The target is a nuclear receptor domain-containing protein from Rhabditida, possibly a single domain of it.

Target sequence: MDDLNCKPQIEYENCPVCGDRVSGYHYGLLTCESCKGFFKRTVQNKKSYQCSADQNCAVDKSCRKRCPHCRFQKCIQRGMKVEG

Starting antibody Fv, numbered sequentially along each chain: VH: EVQLQQSGPELVQPGASVKISCKTSGYSIELRMQHWVKQSHGKSLEWIGGILALNDFLSYKQSFKDKATLTVDKSSSTAYMELNSLTSEDSAVYYCATNLMEYWGQGTLVTVSA VL: DILLTQSPAILSVSPGERVSFSCRASQSVYKLLHWFQQRINGSPRLLIEYTTKLASGIPSRFSGSGSGTDFTLTINSVESEDIADYYCQQLDESPRTFGSGTKLEIK

All structures and changes in binding described here are predictions, not measurements.

## Heavy 58 and light 32

Problem: What does heavy L58D/light L32R do to the starting design?

Solution: The pair is predicted to be neutral and is not kept. Heavy 58 hydrogen-bonds to target His69 through its backbone, which aspartate does as well as leucine. Light Arg32 still rests against target Arg78 but brings like charges together, a cost perhaps offset by a new backbone hydrogen bond from light Glu93 to target Gln77.

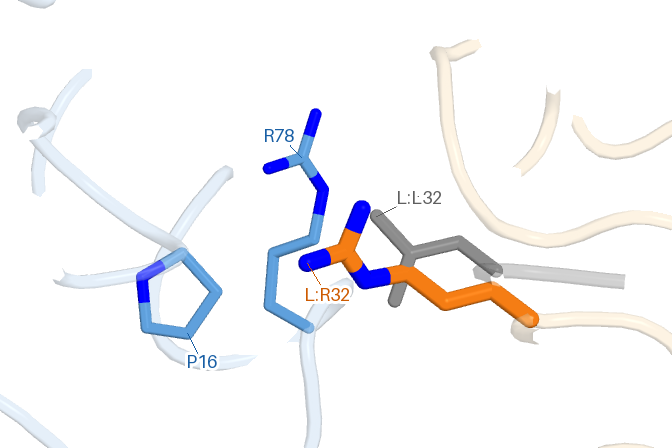
Light L32R, with the old side chain gray, the new one orange, and target Pro16 and Arg78 blue. The close-ups each come from a single predicted structure, whose polar contacts are dashed; the text counts only contacts that most of the models share.

## Heavy 54 and 57

Problem: How do two tyrosines in CDR-H2, heavy L54Y/F57Y, fare?

Solution: They bring a large predicted loss, with no reliable bound arrangement. Heavy Leu54 had nestled against target Val43, Lys46 and Val82, and heavy Phe57 against target His69, Phe72 and Gln73. Extra bulk or buried hydroxyls could disrupt these fits, but neither substitution can be singled out.

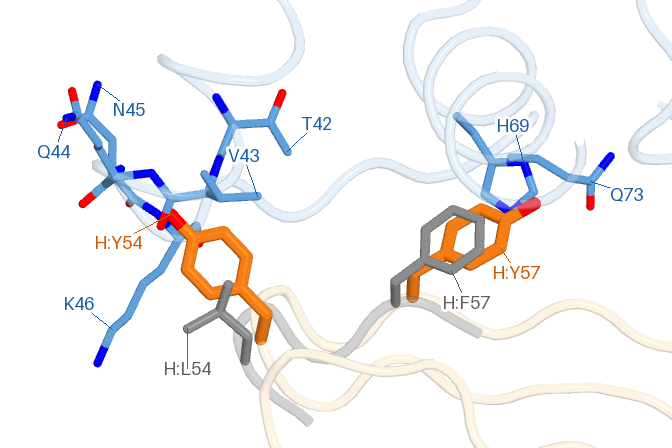
Heavy L54Y/F57Y laid onto the earlier pose, near target Val43, Lys46, His69 and Gln73.

## Heavy 52

Problem: What follows from an aromatic ring in CDR-H2, heavy L52F?

Solution: Predicted affinity holds steady. Leucine contacts target Phe72, and phenylalanine also reaches Ile76, so both suit this hydrophobic patch. Meanwhile heavy Glu30 loses its salt bridge to target Lys46, possibly cancelling any benefit.

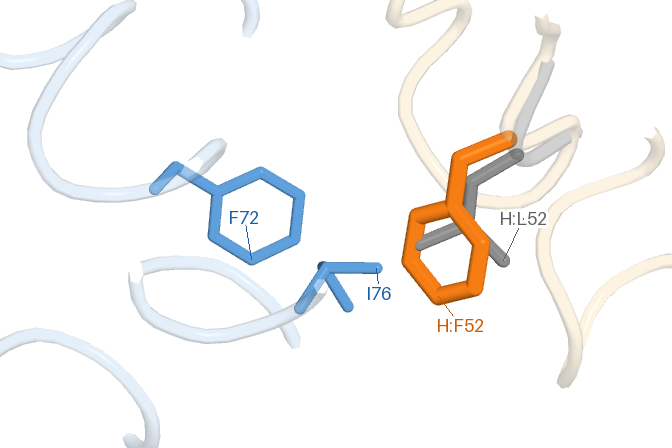
Heavy L52F beside target Phe72 and Ile76.

## Light 50

Problem: What is the effect of light Y50R in CDR-L2?

Solution: It is predicted to be neutral. Tyrosine lies against target Arg78 and hydrogen-bonds to its backbone, whereas arginine only grazes target Gly28, Arg78 and Gly79. A new backbone hydrogen bond from light Leu91 to target Gln77 may compensate.

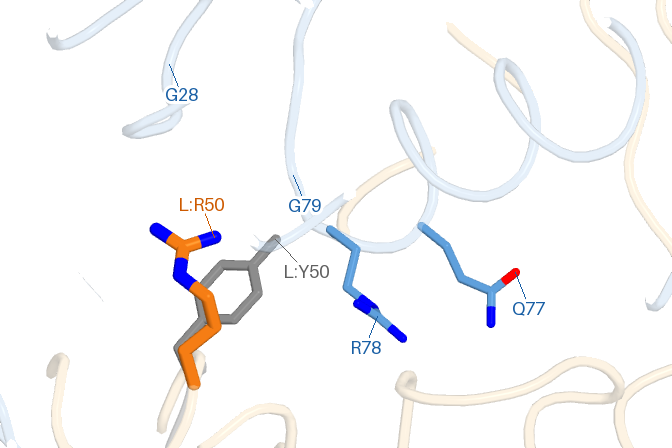
Light Y50R with target Gly28, Gln77, Arg78 and Gly79.

## Heavy 54

Problem: What happens with an acid near target Lys46, heavy L54E?

Solution: Predicted affinity falls sharply, and the complex has no dependable pose. A salt bridge might seem available, but the leucine also covers target Val43 and Val82. Placing a carboxylate against those nonpolar groups probably costs more than the lysine can repay.

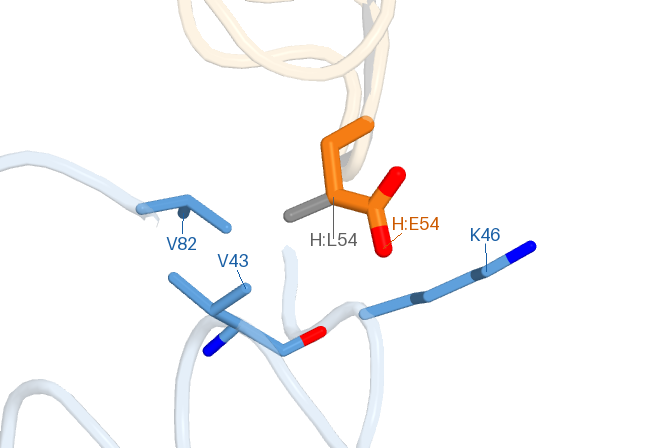
Heavy L54E with target Val43, Lys46 and Val82.

## Heavy 31 and 52

Problem: How does the design respond to smaller residues, heavy L31G/L52S?

Solution: It is far less likely to bind, by the model, and no trustworthy placement emerges. Heavy Leu31 in CDR-H1 had touched target Val82, and heavy Leu52 target Phe72. Removing this hydrophobic surface is a plausible cause, though each substitution's share is unknown.

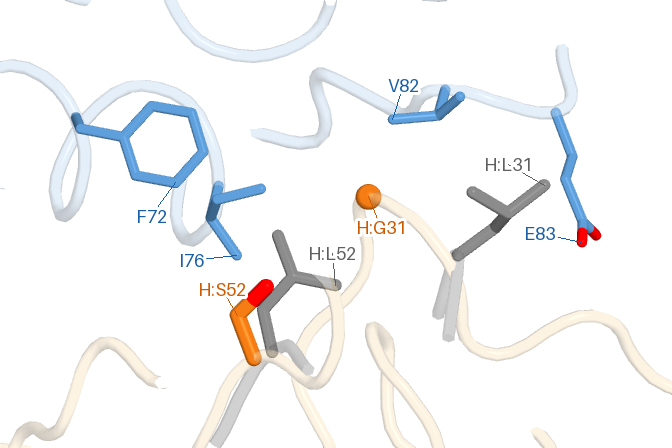
Heavy L31G/L52S laid onto the earlier pose, with target Phe72, Ile76, Val82 and Glu83.

## Heavy 54 and light 94

Problem: What comes of heavy L54I/light S94Q?

Solution: Predicted affinity is essentially unchanged, so the starting design stays. Heavy Ile54 only brushes target Val43 and Lys46, giving up leucine's closer fit. In CDR-L3, light Gln94 replaces a loosely touching serine, hydrogen-bonding to target Gln73 and, through its backbone, to target Asn56. Gains and losses may balance.

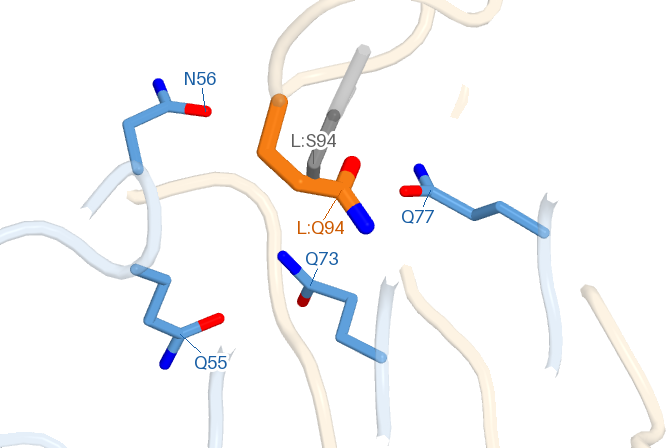
Light S94Q with target Gln55, Asn56, Gln73 and Gln77.

## Heavy 57

Problem: What does trading a ring for a branched chain, heavy F57L, do?

Solution: It is predicted to be beneficial, giving a new best design so far. Leucine keeps target His69 and Phe72 and exchanges Gln73 for Ile76, which heavy Leu52 now reaches too. Heavy Asn55 shifts from target Lys46 to Ser48, and heavy Ser59 loses its hydrogen bond to target Gln73. Closer hydrophobic packing on this target helix probably outweighs the losses.

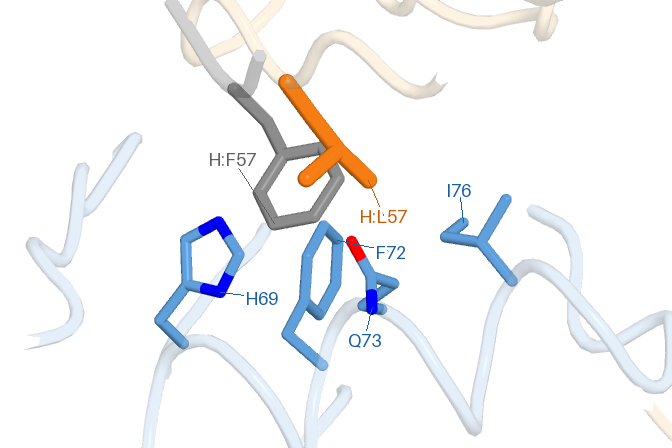
Heavy F57L with target His69, Phe72, Gln73 and Ile76.

## Light 32

Problem: With heavy Leu57 in place, what does light L32F in CDR-L1 do?

Solution: It is predicted to be neutral and is set aside. The ring retains leucine's contact with target Arg78 and extends to target Pro16, but that extra surface apparently counts for little here.

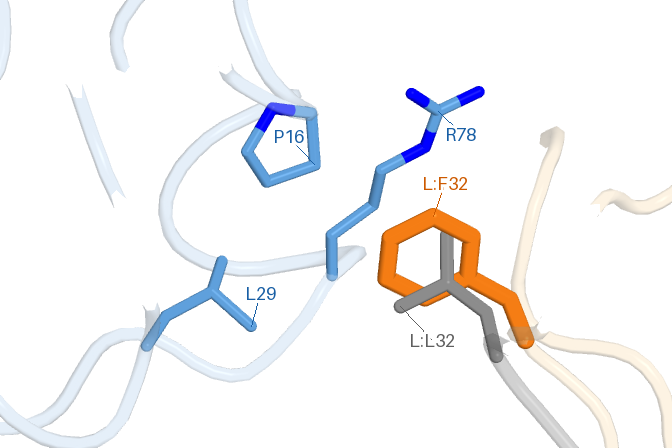
Light L32F with target Pro16, Leu29 and Arg78.

## Heavy 31 and light 32

Problem: What about the combination heavy L31K/light L32F?

Solution: There is no clear predicted gain or loss, and neither is kept. Heavy Lys31 lies along target Val82 and Glu83, where leucine by now only skims Val82. Light Phe32 reaches beyond target Arg78 to Pro16 and Leu29. Contacts lost elsewhere, including light Tyr50 with target Leu29, may offset these additions.

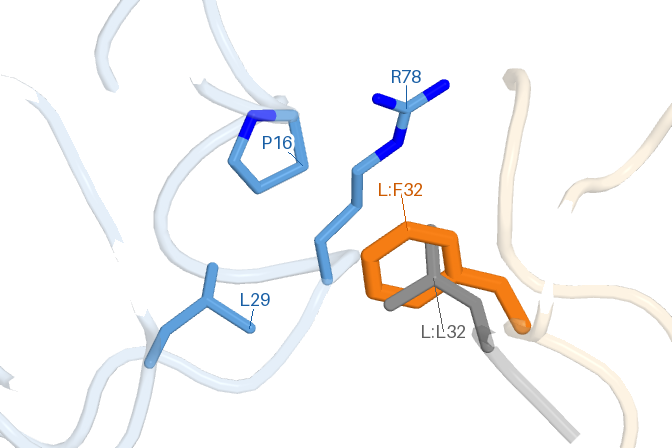
Light L32F in the paired variant, with target Pro16, Leu29 and Arg78.

## A charge at heavy 57

Problem: How does heavy L57R compare with the best design so far?

Solution: It is predicted to be strongly deleterious, leaving no credible pose. Leucine had sat against target His69, Phe72 and Ile76. A long, charged side chain is probably hard to accommodate on this largely nonpolar surface.

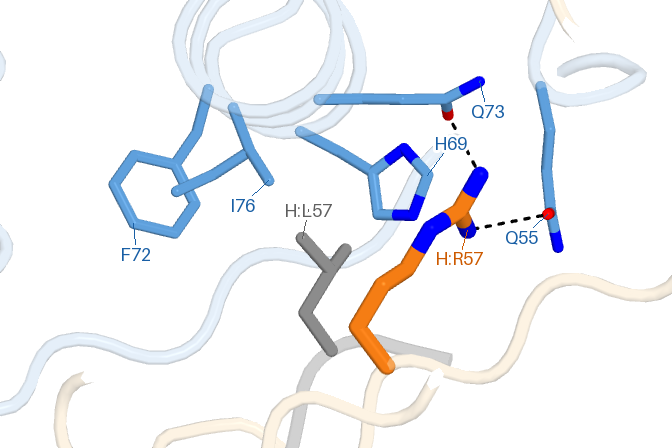
Heavy L57R with target His69, Phe72, Gln73 and Ile76.

## Heavy 55 and light 92

Problem: What results from heavy N55V/light D92Y?

Solution: Predicted affinity rises, and both substitutions are carried forward. Heavy Val55 gives up asparagine's hydrogen bond to the target Lys47 backbone and instead presses against target Lys46, Lys47 and Phe72, keeping its backbone bond to Ser48. In CDR-L3, light Tyr92 swaps a salt bridge with target Arg78 for packing, also keeping its backbone bond. The nonpolar stems of lysine and arginine may reward such contacts, but the credit belongs to the pair.

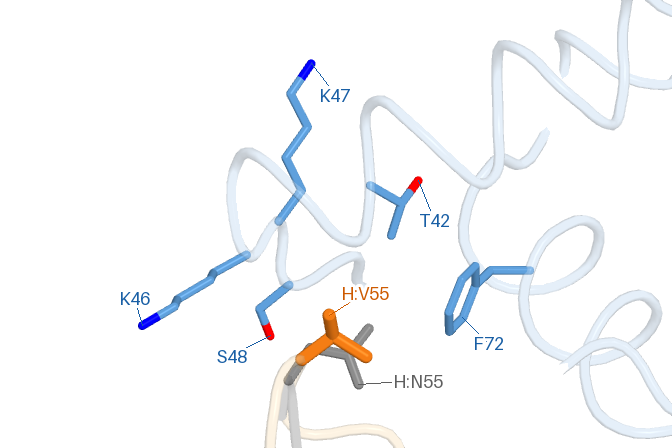
Heavy N55V with target Thr42, Lys46, Lys47, Ser48 and Phe72.

## Heavy 55

Problem: What does a small polar residue, heavy V55S, do here?

Solution: It is expected to reduce affinity, so valine stays. Serine retains target Phe72 and the backbone bond to Ser48 but loses Lys46 and Lys47. The pose shifts, and heavy Leu57 leaves target Phe72. Salt bridges form from heavy Glu30 and Glu102 to target Lys46 and Lys81, respectively, yet apparently cannot replace the packing.

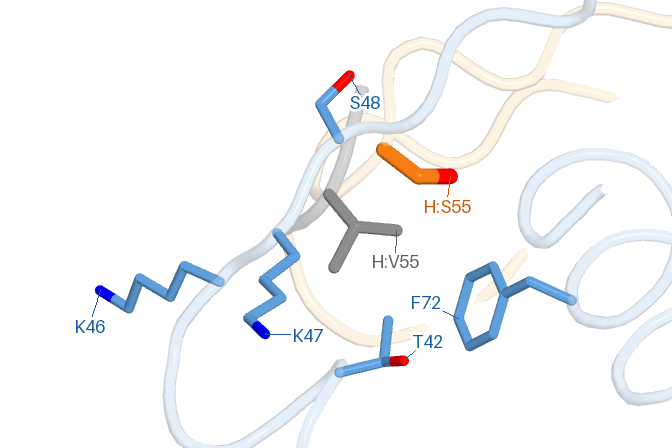
Heavy V55S with target Lys46, Lys47, Ser48 and Phe72.

## A flexible chain at heavy 57

Problem: How does heavy L57M fare?

Solution: It is predicted to be neutral, and leucine remains. Methionine holds target Phe72 and Ile76 while releasing His69 and Gln73, which leucine touches in this design. That suggests the hydrophobic pair matters most.

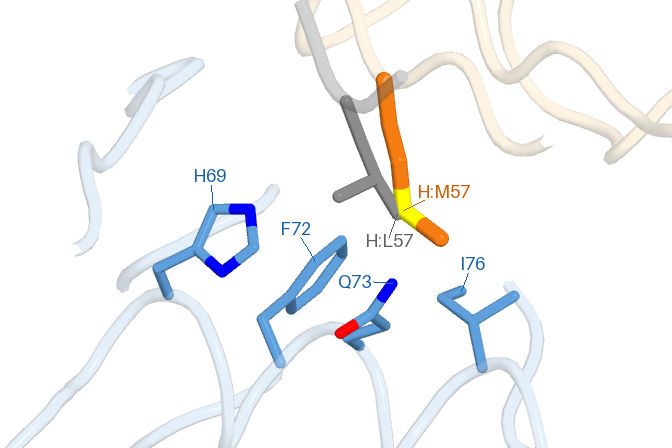
Heavy L57M with target His69, Phe72, Gln73 and Ile76.

## Light 32 on the current design

Problem: What does light L32F do now that heavy Val55 and light Tyr92 are present?

Solution: It yields a predicted gain and joins the best design so far. Leucine touches only target Arg78, while phenylalanine spans Pro16, Leu29 and Arg78. The same contacts accompanied a neutral result alongside heavy L31K, so they are not the whole explanation. Light Tyr92, also on target Arg78, may supply a more favorable setting.

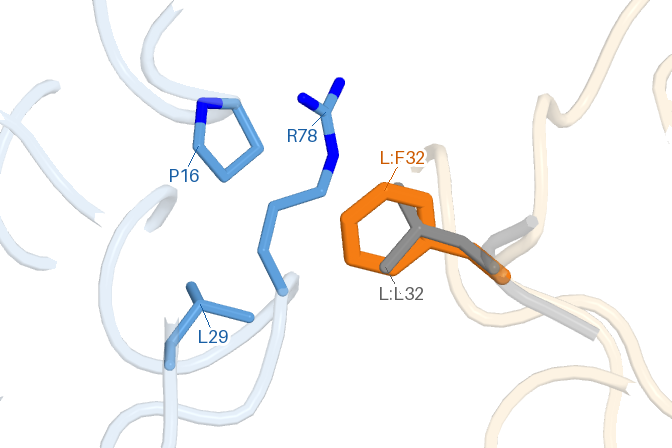
Light L32F on this background, with target Pro16, Leu29 and Arg78.

## A larger ring at light 50

Problem: What is the outcome of light Y50W?

Solution: Predicted affinity falls, and tyrosine stays. Tryptophan rests on target Gly79 but lacks the hydrogen bond to the Arg78 backbone, and light Phe32 loses target Leu29. Since arginine gave up that bond without a predicted penalty in the starting design, the disturbed neighboring packing may matter too.

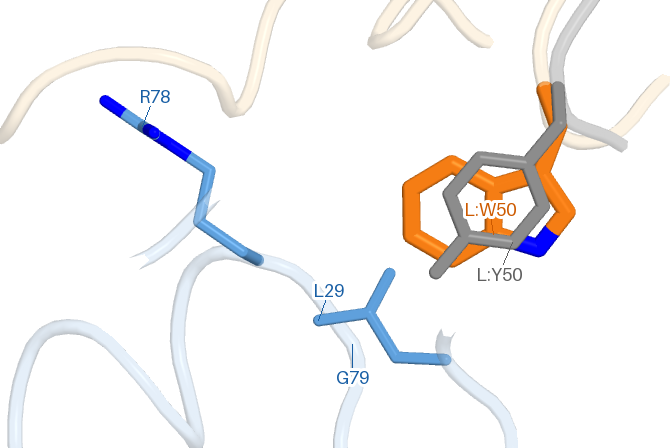
Light Y50W with target Leu29, Arg78 and Gly79.

## Heavy 32 and light 50

Problem: What follows from heavy R32P/light Y50F?

Solution: The pair is predicted to be deleterious and is dropped. In CDR-H1, heavy Pro32 makes no lasting contact where arginine formed a salt bridge with target Glu83. Light Phe50, lacking the hydroxyl, loses the bond to the target Arg78 backbone and only skims Arg78 and Gly79. Heavy Leu31 and Leu54 also lose target Glu83 and Val82, respectively. Either substitution could be responsible.

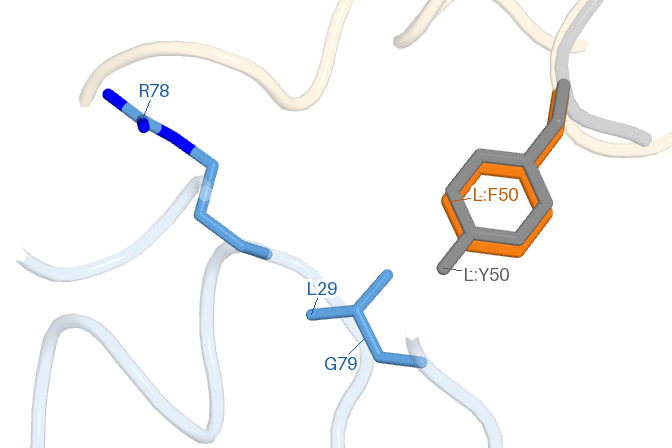
Light Y50F with target Leu29, Arg78 and Gly79.

## What this target wants

The best design overall carries heavy N55V/F57L and light L32F/D92Y. It is far more likely to bind than the start, by the model, although its interface is predicted with only moderate confidence.

Final sequence: VH: EVQLQQSGPELVQPGASVKISCKTSGYSIELRMQHWVKQSHGKSLEWIGGILALVDLLSYKQSFKDKATLTVDKSSSTAYMELNSLTSEDSAVYYCATNLMEYWGQGTLVTVSA VL: DILLTQSPAILSVSPGERVSFSCRASQSVYKFLHWFQQRINGSPRLLIEYTTKLASGIPSRFSGSGSGTDFTLTINSVESEDIADYYCQQLYESPRTFGSGTKLEIK

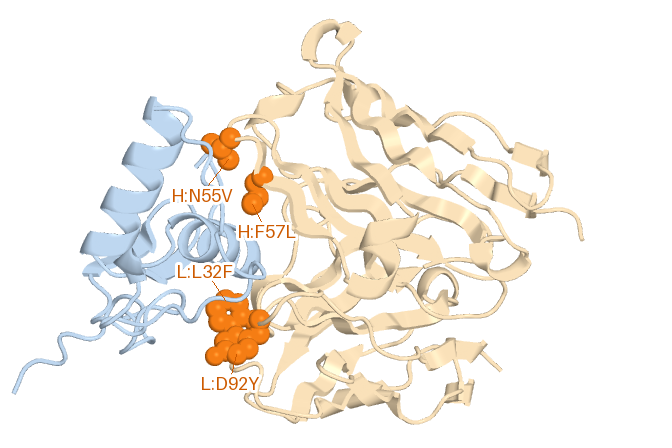
The final complex, with the target pale blue, the binder pale orange and side chains that differ from the start as orange spheres.

The predictions favor a hydrophobic CDR-H2. Target Phe72 and Ile76 take leucine or methionine at heavy 57 and leucine or phenylalanine at heavy 52. Heavy 54 suits leucine against target Val43, Lys46 and Val82, and heavy 55 suits valine against target Lys46, Lys47 and Phe72.

Around target Arg78, they favor aromatics together: light Phe32, Tyr92 and Tyr50, the last hydrogen-bonding to the target backbone. Heavy Arg32 pairs with target Glu83, though its value is not tested alone.

They argue against glutamate at heavy 54, arginine at heavy 57, serine at heavy 55 and tryptophan at light 50. They also disfavor paired tyrosines at heavy 54 and 57, shrinking heavy 31 and 52 together, and combining heavy Pro32 with light Phe50.